# Shaping a minibinder for a DUF3347 protein

The target is a DUF3347 domain-containing protein from *Croceibacter*, or possibly one domain of it.

Target sequence: MKNLQSIAIASVLVLNLMACKDAGETNKVEQVTSKEHKEEELSKTTELEFNNETSEQLFNSYLKIKDALVASNLKEANSGAKELKEVLGEDLKTVAIIQEAKTLEEARSQMPRLSDEIEELVSSSITSGAIYKQYCPMALNNTGGYWLSSEEKIINPYFGDKMLKCGKIDSKIQ

The site consists mainly of two loop segments, Pro137 to Asn142 and Asp161 to Gly167, flanked by strand residues Tyr135 and Lys168. A 76-residue minibinder faces it with helices 2 and 4, so residues numbered above 76 always belong to the target.

Starting binder: MREEFKEKLEKIMEEEDYDEKAQQFQELMMEVLEETEDKEEKREYYKVMLEAVEKSPDEEFKDSYKDVVKYVIENL

Predicted structure:
């Protein structure tokens, strides 16, 4: 490539000088806004994958519990916990409590610990995509609540319909 | 109450895009909860936020956040 190293030289001079300038900076834009956020923004451009079936099943059973709590469906949360227990092959206290919970409050109280336990169990097995650890500090009487999702979109499992959008992405696990 | 907080809240409540307003409001709620040590001082901040929500002409925002702020106050 003709002197492809000269590209490096050109980058040094060209952008330093133009970028520094007032001339360069002003015109834009006033182009203020293009709020047409797109749908092209793929919320999940790379599918979440694990290097073993057990990790995949653990995470999917966890998501069944989380989605049930989003929907305020206690029976489905109990069912998801039973499923997760079968995949684990052992008893975690968090899972046992959710399986036997008699109120949504009881089940939701276990989600931060369960989320940490599932993260620990599956994080090293991720081979593509990401898990998003999400957080609402107002959950659980202002003590804070974490949950895991395969998507960036915030759908809060602690409050039901009233506050589905309350939260933020705390971290990305890859 | 800090002047920075009042200025942030005023800007947030003037935001026209619902999703931006909601995100910034949540961020301010989290800031108060995490960066204010005194419970009574937290309560004062949240009461101002609740008043701003209750006065909002944005009915969707008001409906979504009035109960959220009240819940946080009640559990301080």

All structures and outcomes here are computed, not measured.

## Trial 1

What happens on changing the binder's methionine 30 to isoleucine and asparagine 75 to glutamine?

Result: Predicted binding is weaker than for the starting baseline. Met30 on helix 2 lies against Pro137 and Lys168, while Asn75 on helix 4 meets Asn141 and Asn142. The variant cannot be placed reliably, so its contacts offer no explanation.

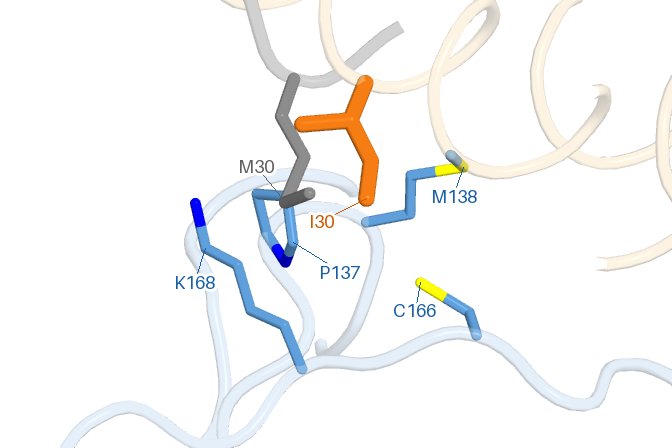
Methionine 30 (gray) to isoleucine (orange), with target Pro137, Met138 and Lys168 in blue. These views use one predicted model apiece and draw its polar contacts as dashes; some don't hold up in repeat predictions, and the text doesn't count them.

## Trial 2

How do leucine 33 to valine and valine 68 to tryptophan fare?

Result: The modelled interface deteriorates. Val33 on helix 2 keeps Pro137 and Asn142 and adds Met138; Trp68 on helix 4 keeps Met163 and adds Lys162. However, the binder shifts, and Tyr71 loses its hold on Asn141 and Phe159. Added contacts need not mean a better fit.

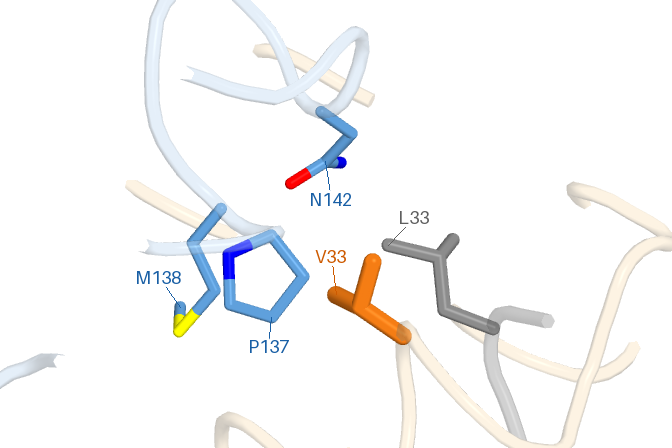
Leucine 33 to valine, beside target Pro137, Met138 and Asn142.

## Trial 3

What about valine 68 to tyrosine with tyrosine 71 to leucine, both on helix 4?

Result: Predicted binding is about the same, and the baseline stays. Leu71 gives up tyrosine's hydrogen bonds to Asn141 and its contact with Phe159. Tyr68 keeps Met163, reaches Lys162 and Phe159, and hydrogen-bonds to the Phe159 backbone, perhaps offsetting the loss.

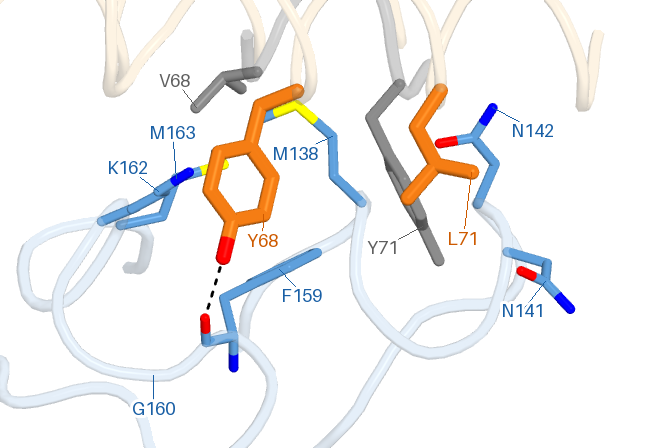
Valine 68 to tyrosine and tyrosine 71 to leucine, with target Asn141, Phe159 and Met163.

## Trial 4

What follows from glutamine 26 to glutamate and glutamate 34 to leucine, both on helix 2?

Result: Predicted binding is far stronger, and both changes enter the baseline. Gln26 touched Cys166 and hydrogen-bonded to the Gly167 backbone. Glu26 instead rests against Met163 and Lys165 and bonds to the backbone of Lys165 and Cys166, a suitable role for a carboxylate, which readily accepts bonds from backbone NH groups. Leu34 turns a glancing contact with Pro137 into nonpolar packing. Ala22 and Gln23 also gain Lys165, and Val68 gains Lys162. Neither change can be credited alone.

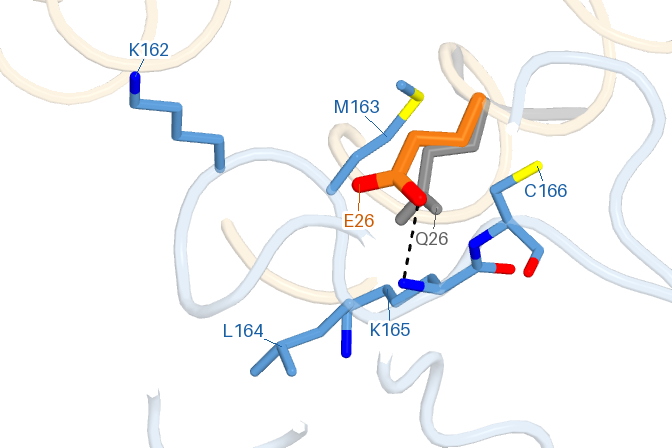
Glutamine 26 to glutamate near target Met163, Lys165 and Cys166, with the old binder overlaid on the new pose.

## Trial 5

How does the design respond to glutamine 23 to glutamate and leucine 33 to threonine?

Result: It is predicted to bind much worse. Glu23 on helix 2 nearly loses Lys165, despite their opposite charges. Thr33 keeps Pro137 but loses Met138 and Asn142, and the binder moves. A small polar side chain may cover this patch poorly.

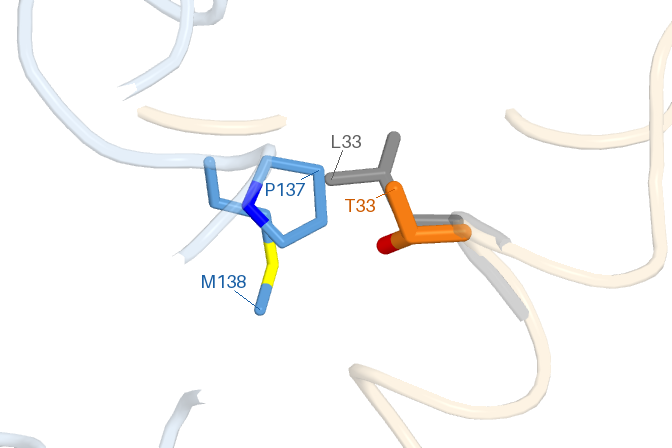
Leucine 33 to threonine near target Pro137 and Met138, with the old binder overlaid on the new pose.

## Trial 6

What do methionine 30 to phenylalanine and asparagine 75 to threonine do?

Result: The pair is strongly disfavored by the calculation. In the baseline, Met30 meets Pro137 and Gly167, and Asn75 meets Asn141 and Asn142. As in trial 1, changing both leaves no dependable placement, so the cause is unresolved.

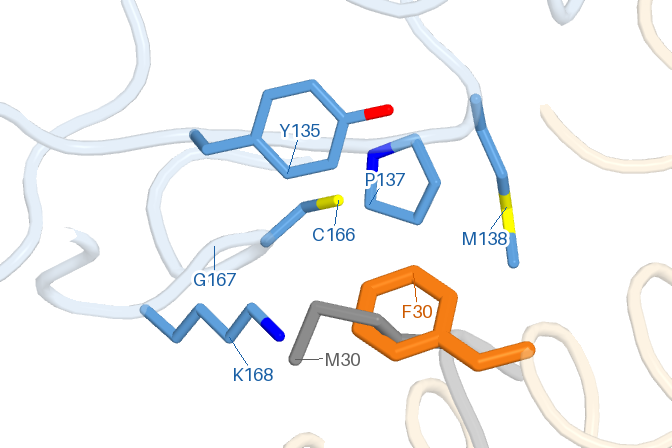
Methionine 30 to phenylalanine, with target Pro137, Gly167 and Lys168.

## Trial 7

What is the effect of tyrosine 18 to phenylalanine with serine 64 to glutamine?

Result: The modelled interface improves, and both changes carry forward. Ser64 on helix 4 only grazed Lys162, whereas the longer Gln64 hydrogen-bonds to the backbone of Asp161 and Lys162. Position 18 on helix 2 has no lasting target contact either way. The new bonds are a plausible explanation, though the changes are not tested separately.

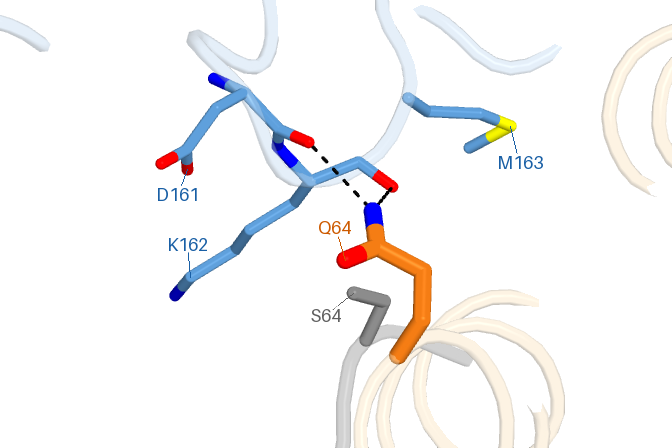
Serine 64 to glutamine, beside target Asp161, Lys162 and Met163.

## Trial 8

How do leucine 33 to phenylalanine and tyrosine 71 to lysine fare?

Result: The predicted effect is positive, making this the baseline. Phe33 meets Pro137, Met138 and Asn142 as leucine did, but its broad ring may cover proline and methionine more fully. Lys71 merely brushes Asn141, giving up tyrosine's bonds there and its Phe159 contact. Meanwhile Met29 and Tyr65 gain Met163, and Asn75 gains a hydrogen bond to Asn141. The credit belongs to the pair.

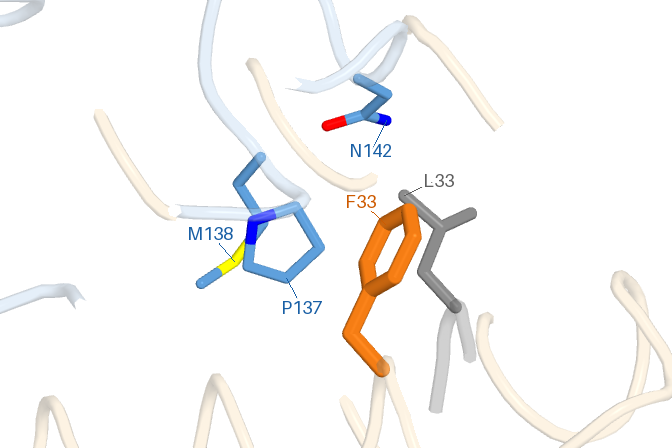
Leucine 33 to phenylalanine, beside target Pro137, Met138 and Asn142.

## Trial 9

What about glutamate 26 to aspartate with valine 72 to phenylalanine?

Result: Predicted binding is far weaker. Asp26 retains the backbone bond to Lys165 but loses that to Cys166, probably for lack of reach. Phe72 on helix 4 keeps Met138 and adds Phe159 and Met163, but its backbone no longer bonds to Asn142. Ala22, Gln64 and Tyr65 also lose contacts.

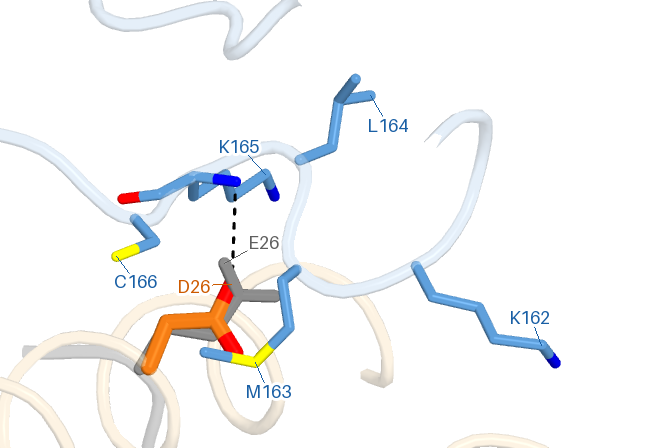
Glutamate 26 to aspartate, with target Met163, Lys165 and Cys166.

## Trial 10

What follows from glutamate 26 to leucine and phenylalanine 33 to valine?

Result: The modelled interface deteriorates sharply. Leu26 still lies against the loop, but its hydrocarbon side chain cannot form glutamate's hydrogen bonds. Val33 reaches only Pro137. Ala22 and Gln23 also lose Lys165, and Met29 loses Met163.

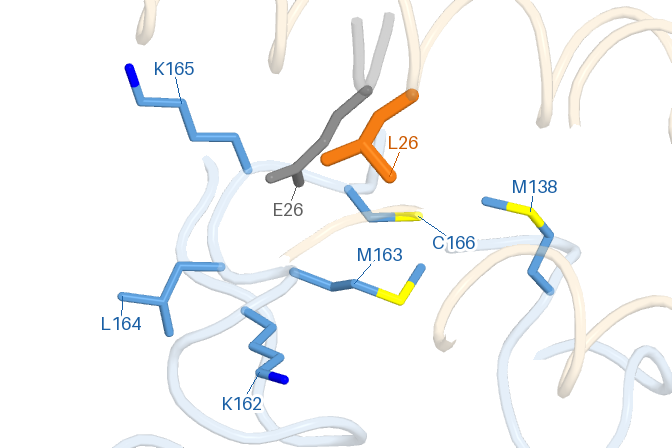
Glutamate 26 to leucine, with target Met163, Lys165 and Cys166.

## Trial 11

What do methionine 29 to leucine and leucine 76 to tyrosine do?

Result: The predicted effect is strongly negative. Met29 on helix 2 spans Met138 and Met163, while the shorter, branched leucine meets only Met138. At the binder's tail, Tyr76 makes fuller contact with Asn142, but Asn75 loses that residue and Tyr65 loses Met163.

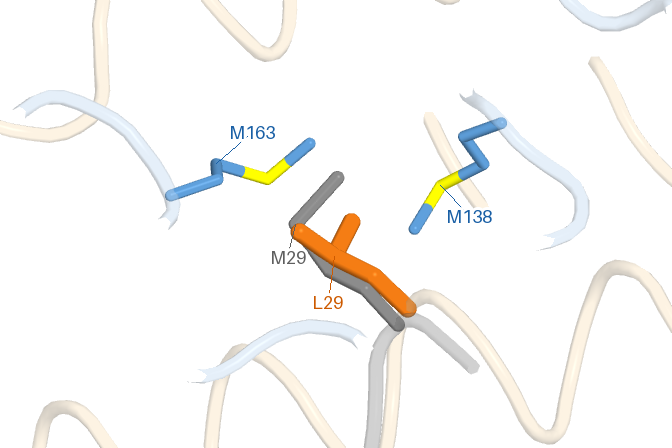
Methionine 29 to leucine, beside target Met138 and Met163.

## Trial 12

How does the design respond to phenylalanine 33 to histidine and glutamine 64 to serine?

Result: It is predicted to bind far worse. The smaller, more polar His33 keeps Pro137 and Asn142 but loses Met138. Ser64 forfeits the backbone bonds to Asp161 and Lys162. Either loss could contribute.

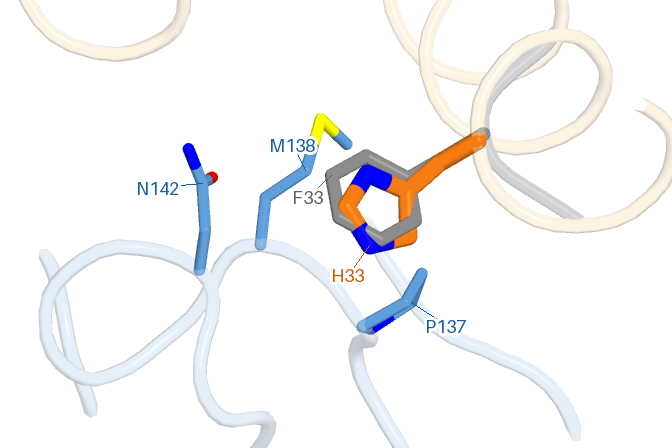
Phenylalanine 33 to histidine, beside target Pro137, Met138 and Asn142.

## Trial 13

What happens with glutamate 26 to aspartate and methionine 29 to valine?

Result: Predicted binding is much weaker. Asp26 touches Cys166 but again lacks the bond to its backbone, and Val29 misses Met163. Asn75 also loses Asn142. Preserving charge and nonpolar character seems insufficient when the side chains shorten.

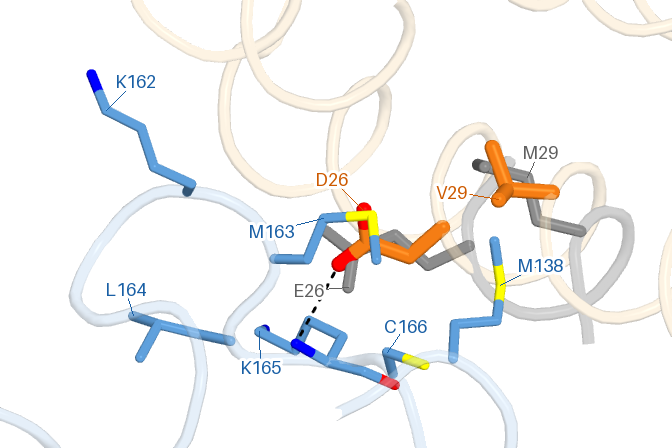
Glutamate 26 to aspartate and methionine 29 to valine, with target Met138, Met163 and Cys166.

## Trial 14

What about glutamine 23 to isoleucine with glutamine 64 to phenylalanine?

Result: These changes are heavily disfavored by the calculation. Ile23 still meets Lys165 and Phe64 still meets Lys162, but the ring cannot reproduce glutamine's bonds to the target backbone. Ala22 also loses Lys165. Packing alone appears a poor substitute.

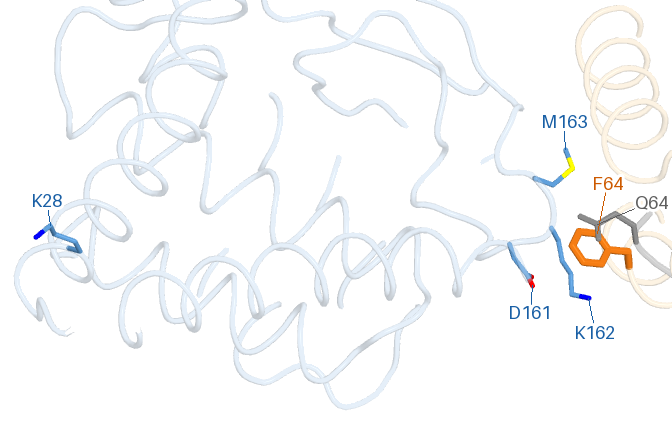
Glutamine 64 to phenylalanine, with target Asp161, Lys162 and Met163.

## Trial 15

How do valine 68 to aspartate and asparagine 75 to serine fare?

Result: The modelled interface deteriorates greatly. Asp68 keeps Lys162 and Met163, although a charge against methionine may be costly. Ser75 touches Asn141 and Asn142 without the former hydrogen bonds, and Gln64 loses its bond to Lys162.

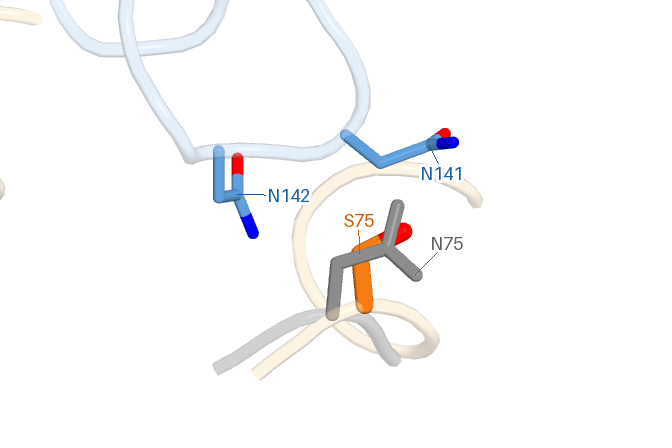
Asparagine 75 to serine, beside target Asn141 and Asn142.

## Trial 16

What follows from tyrosine 65 to isoleucine and valine 72 to threonine?

Result: The variant is predicted to bind much worse. Ile65 on helix 4 leaves Met163 and only skims Lys162, while Ala22 loses Lys165. Thr72 preserves valine's Met138 contact and backbone bond to Asn142, so the contacts reveal no cost at that position.

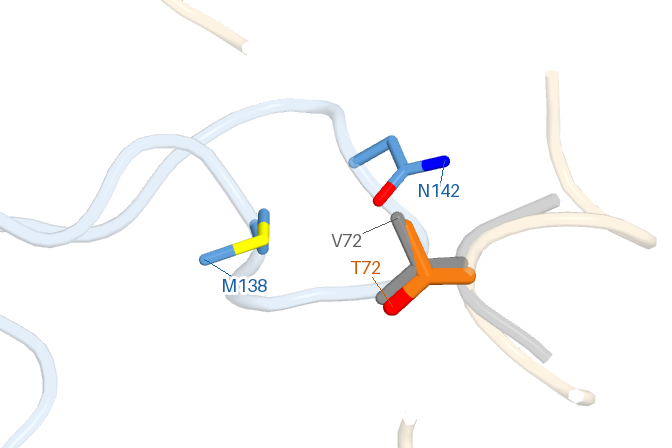
Valine 72 to threonine, beside target Met138 and Asn142.

## Trial 17

What is the effect of methionine 29 to leucine with tyrosine 65 to phenylalanine?

Result: Predicted binding is far weaker. Leu29 again keeps Met138 but loses Met163, which Phe65 now scarcely reaches. The binder shifts and Ala22 loses Lys165. Poorer coverage of Met163 is a plausible cause.

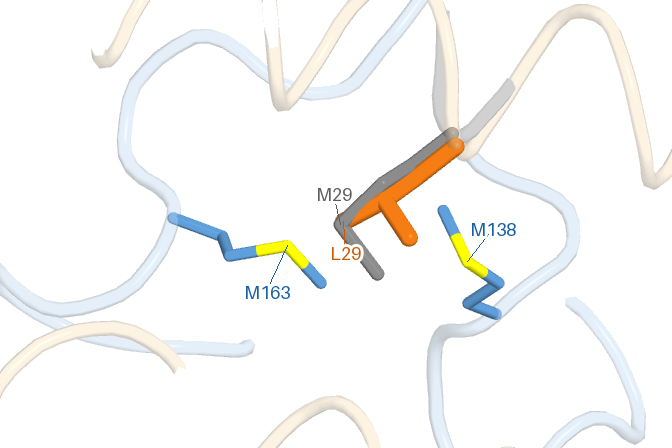
Methionine 29 to leucine, with target Met138 and Met163.

## What this target wants

The best design comes from trial 8, includes the changes from trials 4 and 7, and is predicted to bind far better than the start, with a confidently modelled interface.

Final binder: MREEFKEKLEKIMEEEDFDEKAQQFEELMMEVFLETEDKEEKREYYKVMLEAVEKSPDEEFKDQYKDVVKKVIENL

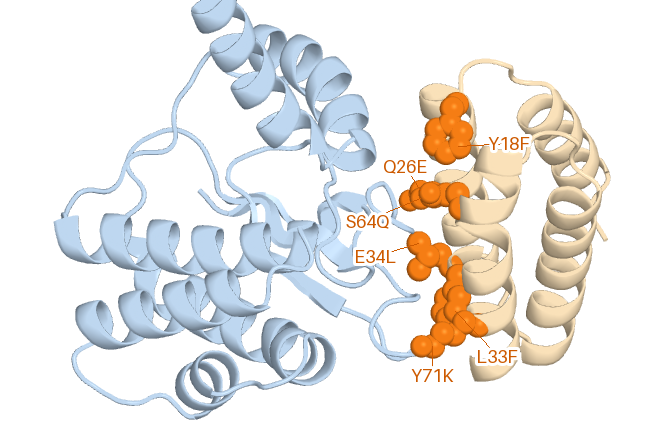
The final complex, with the target pale blue, the binder pale orange and side chains that differ from the start as orange spheres.

Because changes came in pairs, preferences at single positions are inferences. On helix 2, the predictions favor glutamate at 26, long enough to bond to the backbone of both Lys165 and Cys166, with Ala22 and Gln23 alongside Lys165. They also favor a broad nonpolar face: Met29 spanning Met138 and Met163, Phe33 covering Pro137 and Met138, and Met30 and Leu34 against Pro137.

On helix 4, they favor amides at either end of the contact: Gln64 for the backbone of Asp161 and Lys162, and Asn75 for Asn141 and Asn142. Between them, Tyr65 and Val68 cover Met163, and Val72 covers Met138. Tyrosine at 71 appears dispensable.

The predictions disfavor pairs of changes that shorten 26 or 29, put small or polar residues at 33, remove the amide at 64 or 75, or uncover the target's Met163.